Researcher: The target is a putative acyl carrier protein from Novosphingobium.

Target sequence: MIPNPSPETIDSVIGIVALFTGPRRIDLRASLRDDLGLDDIDRMAIGVELSEAFGSDVRDKEIEDWDTIEDIARTVEAMNRSKAA

Starting binder: SEEEYIRRKAKGMPGMSLEEASKGLKKLFSEVLPEDAVKELKKVETVEDMFAFVLKYVTLPRQRQVLKLVVAEHPEFEEELLEYLRRVREARQ

Predicted starting complex, target first:
């Protein structure tokens, strides 16, 4: 079950990913590898950054499955909902 | 340039074992990372501790640059590197 991420979650994710891409327009459907040039080392580092920012560990299985910004945002949305519960 | 320096040092790494790669990474990181990270690096003695260090500092752009250049020169290490990082991360949970 993957919730639709809120605009606030999307903005937070884009802000973190921009640390790795530099200043540029980041579309929700952008592919991390193909559109943003982010490789597997970058994805691991993004997972570390998100875990610290949101206070919950991002699972490696989710990091491996990320293809787009939206995928990351869904992970963060699920984490935020679990943390709030 | 610094990138050419790092690439040359990475190319000179033997690349045949994680122990040898760990020693090469330790040397490279000592030359390019911030002083506080280097102090912690000096305490690293094992391959597992080296990759715990790598994971802790992977958000530093300089460390990612080094890792990416090493993987570019030794692509056979990419899956093994990522697998070790995953194991270290899971062990911390």
């Amino acid at each position: 079950m993957i919730p639709n991420p809120s605009p606030e979650t999307i903005d937070s994710v884009i802000g973190i990913v921009a640390l790795f891409t530099g200043p540029r327009r980041i579309d929700l459907r952008a592919s991390l590898r193909d559109d943003l040039g982010l490789d597997d080392i970058d994805r691991m580092a993004i997972g570390v950054e998100l875990s610290e920012a949101f206070g919950s560990d991002v699972r490696d299985k989710e990091i491996e499955d990320w293809d787009t910004i939206e995928d990351i945002a869904r992970t963060v949305e699920a984490m935020n909902r679990s943390k709030a519960a | 340039s610094e990138e050419e320096y790092i690439r040359r040092k990475a190319k000179g790494m033997p690349g045949m074992s994680l122990e040898e790669a760990s020693k090469g990474l330790k040397k490279l990181f000592s030359e390019v990372l911030p002083e506080d990270a280097v102090k912690e690096l000096k305490k690293v003695e094992t391959v597992e501790d080296m990759f715990a260090f790598v994971l802790k500092y992977v958000t530093l752009p300089r460390q990612r640059q080094v890792l990416k250049l090493v993987v570019a020169e030794h692509p056979e290490f990419e899956e093994e590197l990522l697998e070790y990082l995953r194991r270290v991360r899971e062990a911390r949970q």

Modeller: All structures and binding effects here are computed, and none has been measured.

Researcher: In the binder's fifth helix, L67 rests against target I41. What does L67→A do?

Modeller: It is predicted to impair binding, and the variant has no reliably modelled placement on the target. Alanine probably leaves a gap in the hydrophobic packing around I41. The starting binder remains the working design.

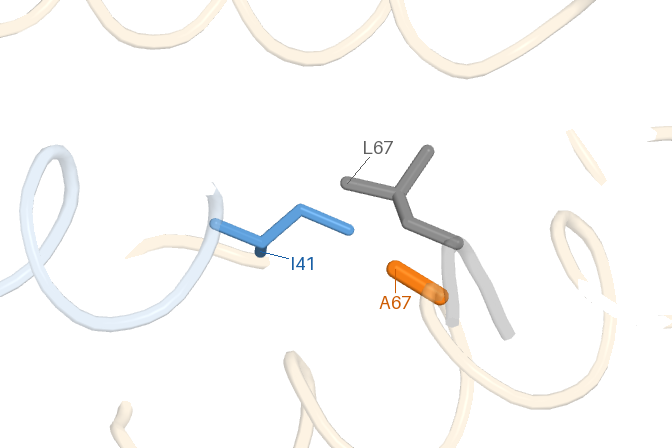
Close-up of L67→A beside target I41, with the old side chain gray, the new one orange and target residues blue. In every panel, a dashed line is a polar contact in that particular model; the text counts only contacts that most of the models share.

Researcher: Binder R89, in helix 6, hydrogen-bonds to target S51 and the backbone of target V58, and forms a salt bridge with target D60. What about R89→K?

Modeller: Computed binding goes up sharply, and this becomes the working design. Lysine keeps the backbone bond and the D60 bridge, adds a bridge to target D57, and lies against target M44, G47, V48 and I63. The binder also repositions, bringing its V58–T59 loop onto target F20 and T59 onto L19, while its L55 leaves target M44. Lysine's slimmer chain probably fits a hydrophobic patch edged with acids better than arginine's broad tip.

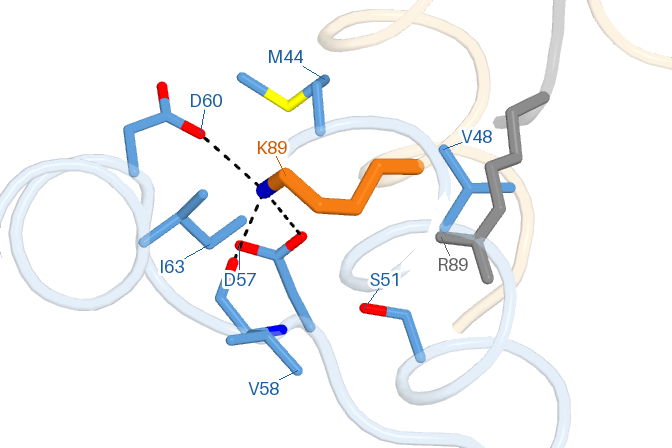
R89→K with target M44, V48, S51, D57, V58, D60 and I63, the old binder overlaid on the new pose.

Researcher: The binder's V58 now touches target F20 and A45. How does V58→L fare?

Modeller: It is expected to reduce affinity, so valine stays. Leucine loses F20 and only grazes target I41 and A45, which suggests that the longer side chain fits this spot less well.

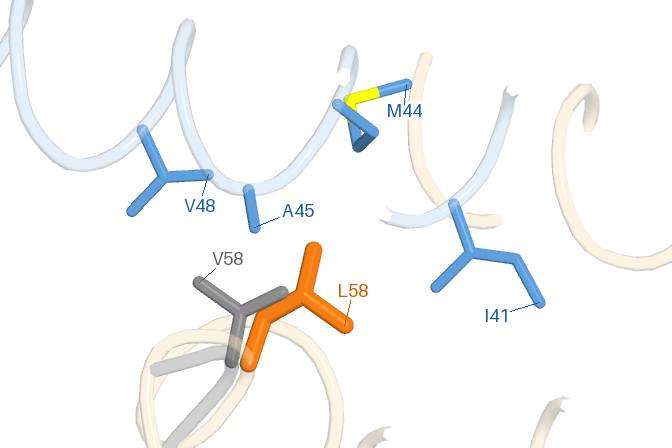
V58→L with target I41, M44, A45 and V48, the old binder overlaid on the new pose.

Researcher: Binder L81, in helix 6, leans on target I41. And L81→V?

Modeller: That is predicted to be very damaging and is dropped. Valine still reaches I41, and binder V71 joins it, but the binder's loop loses target L19 and F20. The shorter side chain may change how the binder settles over I41, at the loop's expense.

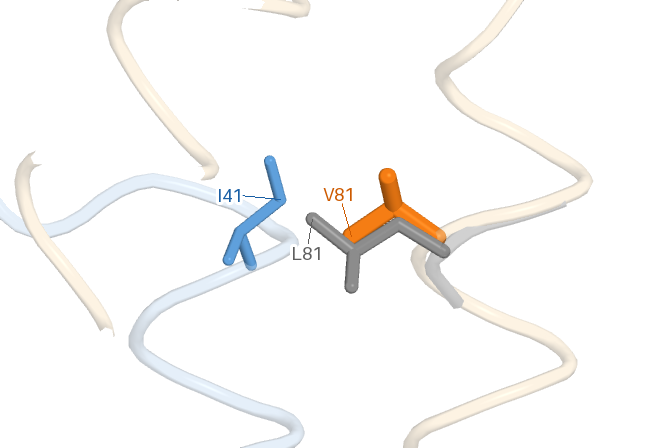
L81→V beside target I41.

Researcher: Also in helix 6, binder R86 lies against target D60 and pairs with its charge. What happens with R86→K?

Modeller: The edit is predicted to improve binding, and it joins R89→K in the working design. Lysine still touches D60, but forms its salt bridge with target E64 and also contacts M44. Binder L85 gains target I41. Here too, a slender positive side chain seems able to serve both a hydrophobic neighbour and an acidic one.

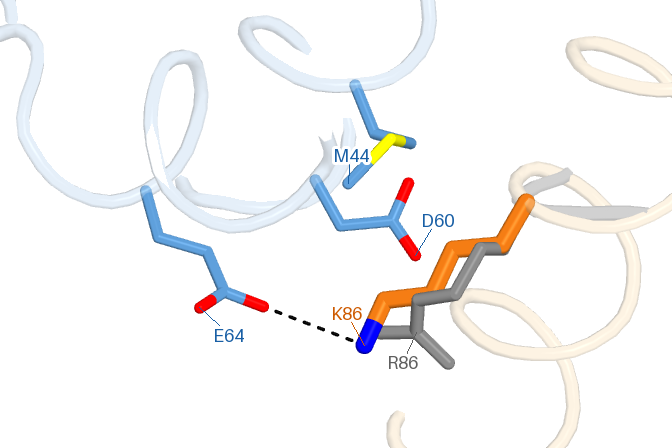
R86→K with target M44, D60 and E64.

Researcher: Binder R64, in helix 5, touches target F20, hydrogen-bonds to its backbone and forms a salt bridge with target D42. What comes of R64→Q?

Modeller: Computed binding falls steeply, so arginine is retained. Glutamine touches target F20 and A45 but makes neither polar link. The binder moves, its V58 losing F20 and A45 and its T59 losing L19. Arginine's reach and charge probably anchor this side of the interface.

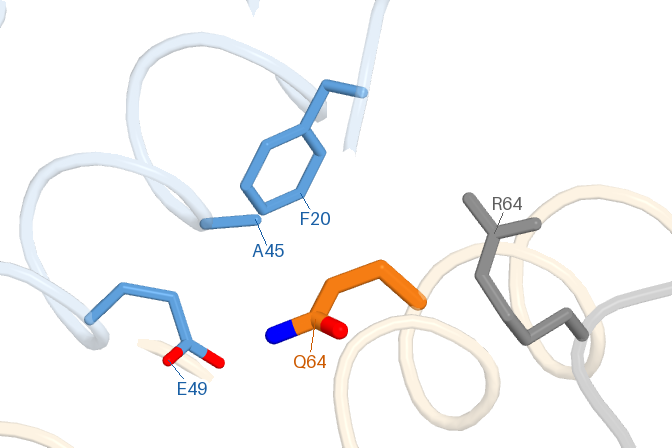
R64→Q with target F20, A45 and E49, the old binder overlaid on the new pose.

Researcher: Binder L55, in helix 4, only brushes target A45 and V48. What is the effect of L55→R?

Modeller: It is predicted to impair binding severely, with no dependable bound arrangement, and is set aside. A long, charged side chain is probably hard to accommodate beside these nonpolar residues, even where leucine made little contact.

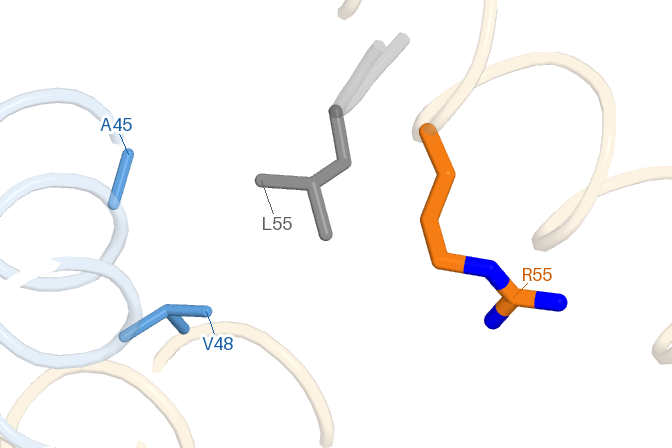
L55→R with target A45 and V48, the variant overlaid on the earlier design's pose.

Researcher: In the same helix, binder F51 has no consistent contact with the target. What about F51→R?

Modeller: A large loss of affinity is expected, and phenylalanine stays. Arginine makes no lasting contact either, yet binder L85 trades target I41 for V48, and binder K89 loses target M44 and G47. The effect looks indirect, perhaps because F51 supports the fold that positions helix 6.

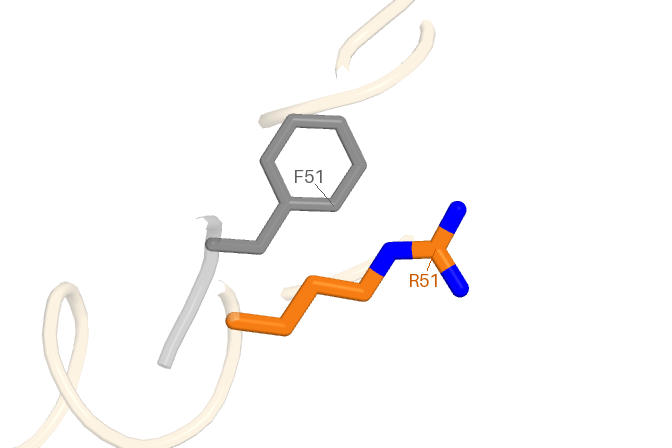
F51→R, with no target residue near enough to be drawn.

Researcher: Binder F29, in helix 2, likewise lacks a stable target contact. How does F29→L do?

Modeller: Computed binding goes down markedly, leaving the working design as it is. Leucine also stays clear of the target, but binder V58, T59 and L85 lose target F20, L19 and I41, respectively. Contacts at position 29 cannot explain this; altered packing inside the binder might.

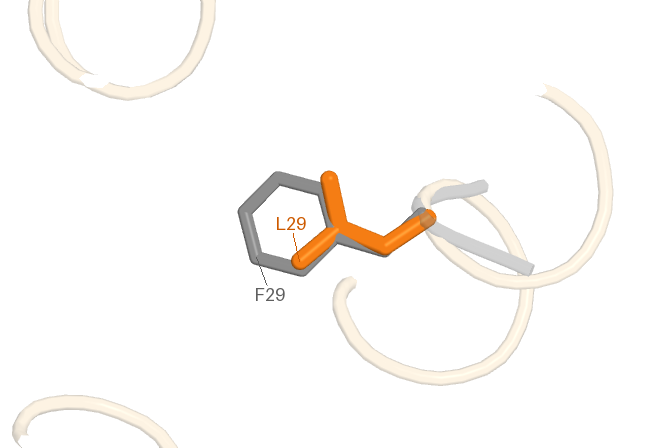
L29 replacing F29 with no target residue close enough to draw, the old binder overlaid on the new pose.

Researcher: In the working design, binder L67 only skims target I41. What does L67→F give?

Modeller: It is predicted to be strongly damaging and is not kept. The ring gets no better hold on I41. Binder L60 gains target L19 and F20, and binder R64 bonds to the backbone of target G37, but binder V58 loses F20 and A45, and T59 loses L19. Since alanine also fared poorly, leucine's size may be what spaces this region well.

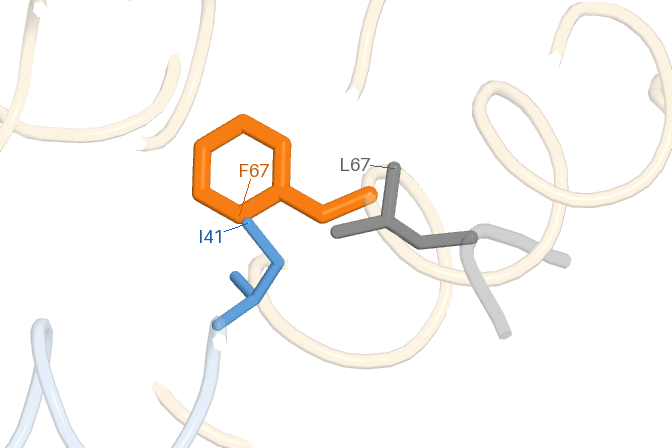
L67→F beside target I41.

Researcher: Binder V58 still touches target F20 and A45. What does V58→L do with K86 in place?

Modeller: Again it is predicted to impair binding, and valine remains. This time leucine contacts target F20 and I41, but it gives up A45, and binder L85 loses I41. Both results suggest that compact valine is better at spanning F20 and A45.

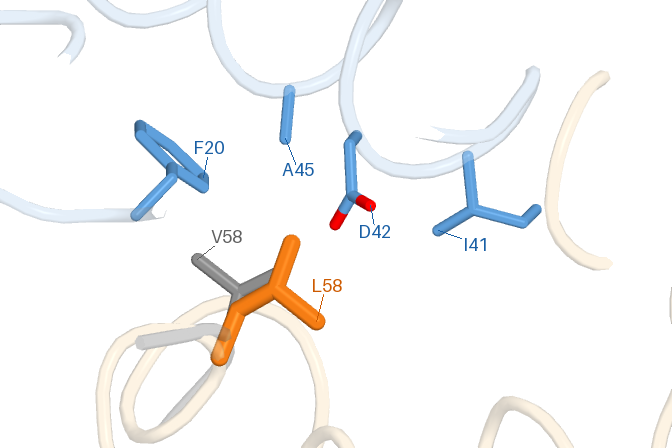
V58→L with target F20, I41, D42 and A45.

Researcher: Back at binder R64, with its links to target F20 and D42, what about R64→D?

Modeller: This is expected to reduce affinity greatly, so it is discarded. Aspartate makes only glancing contact with target L19 and F20. The binder is displaced, and its loop loses the same contacts as with glutamine. Both replacements remove a long, positive side chain, and aspartate may also be repelled by target D42.

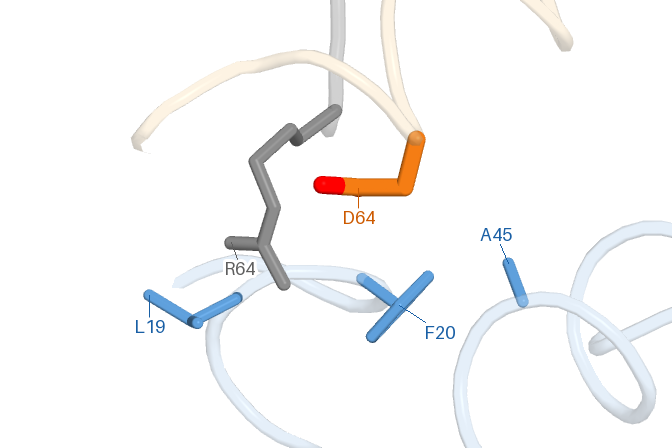
R64→D with target L19, F20 and A45, the old binder overlaid on the new pose.

Researcher: Near the end of helix 6, binder R92 rests on target E52 and forms a salt bridge with it. And R92→P?

Modeller: Computed binding drops substantially, and R92 stays. Proline has no persistent target contact, and the binder's distant loop loses contacts with target L19, F20 and A45. The missing bridge and a distorted helix end could both contribute; this variant cannot separate them.

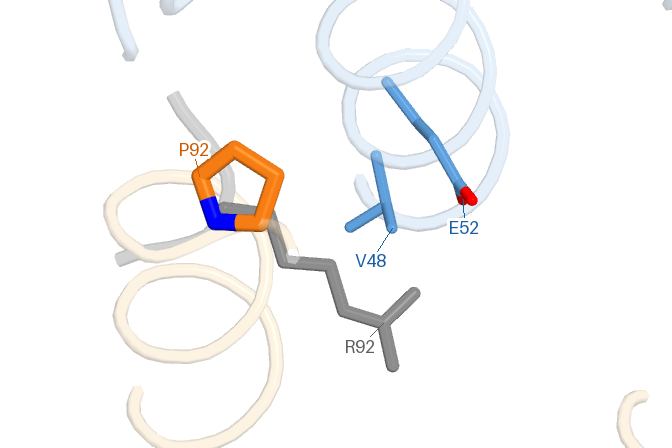
R92→P with target V48 and E52.

Researcher: Binder L85, in the same helix, sits against target I41 and M44. What follows from L85→E?

Modeller: It is predicted to be highly damaging, and no trustworthy complex emerges, so leucine is kept. Glutamate would put a negative charge against hydrophobic side chains and near the target's acidic D39, D40 and D42, probably a cost on both counts.

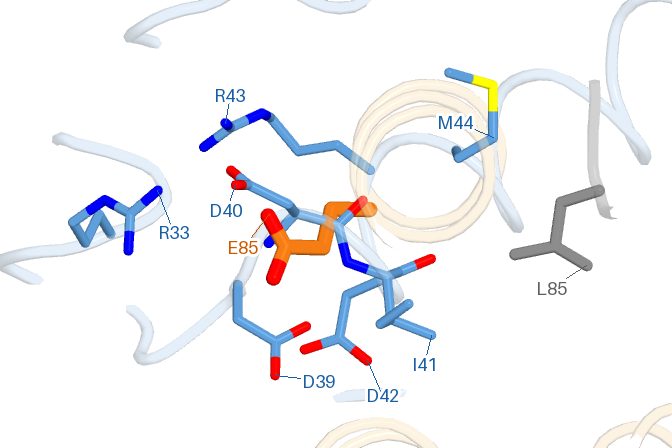
L85→E with target R33 and D39 through M44, the variant overlaid on the earlier design's pose.

Researcher: A turn earlier, binder L82 touches target D40 and I41. How does L82→R fare?

Modeller: It is predicted to impair binding heavily and is not adopted. Arginine does form a salt bridge with D40 and touches target M44, but it leaves I41. Binder L85 also loses I41, and binder K89 loses M44 while gaining target V58. The new charge pair apparently cannot repay the lost hydrophobic packing.

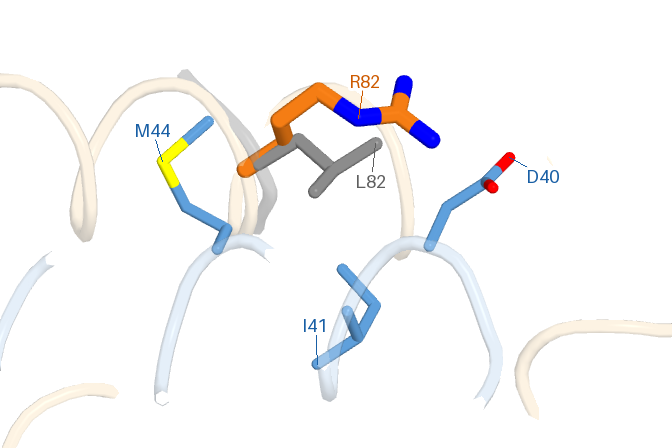
L82→R with target D40, I41 and M44.

Researcher: With binder L82 still against target D40 and I41, what about L82→P?

Modeller: Expected affinity is far lower, with no convincing placement on the target, and leucine stays. Like arginine, proline takes away leucine's fit against I41. Lacking a backbone NH, it probably also disrupts the helix that carries much of the interface.

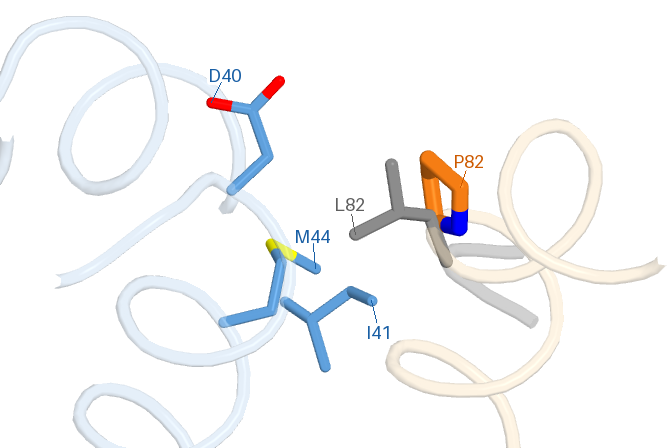
L82→P with target D40, I41 and M44.

Researcher: In the binder's loop, T59 contacts target L19 and F20. What does T59→I do?

Modeller: Computed binding goes down a long way, so threonine is retained. Isoleucine keeps F20 but swaps L19 for target A45. Binder V58 loses both F20 and A45, and binder K68 loses its salt bridge with target D39. The bulkier residue seems to take over its neighbour's place, disturbing the loop's fit.

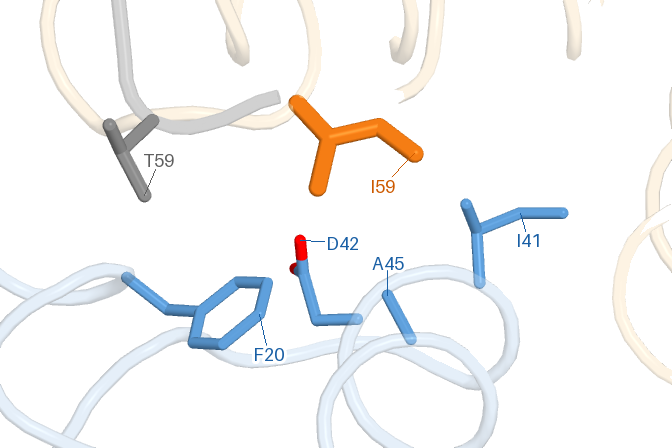
T59→I with target F20, I41, D42 and A45, the old binder overlaid on the new pose.

Researcher: Which design is best overall?

Modeller: The one carrying R86→K + R89→K. It is predicted to bind far better than the starting binder, and its interface is modelled with confidence.

Final binder: SEEEYIRRKAKGMPGMSLEEASKGLKKLFSEVLPEDAVKELKKVETVEDMFAFVLKYVTLPRQRQVLKLVVAEHPEFEEELLEYLKRVKEARQ

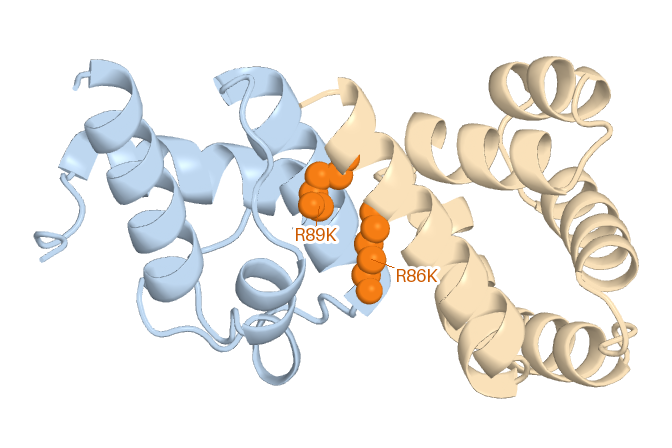
The whole final complex, with the target pale blue, the binder pale orange and the side chains that differ from the start as orange spheres.

Researcher: What does this target want from a binder?

Modeller: The predictions favor close hydrophobic packing bordered by positive charges. Leucines at binder positions 81, 82 and 85 cover target I41, with L85 also reaching M44. Lysine is favored over arginine at binder 86 and 89, where it lies along M44 and reaches target acids: E64 from K86, and D57 and D60 from K89. Binder R64 links target F20 and D42, while binder K68, never edited, pairs with D39 and D42. Binder R92 meets target E52. Compact residues, V58 and T59, suit the binder loop that faces target L19, F20 and A45.

The predictions argue against enlarging those loop residues, shortening L81, resizing L67, removing R64's charge or putting proline in helix 6. They also disfavor charges at binder 55, 82 and 85, despite the acidic surface nearby. Finally, they favor keeping binder F29 and F51, which probably support the interface from within the fold.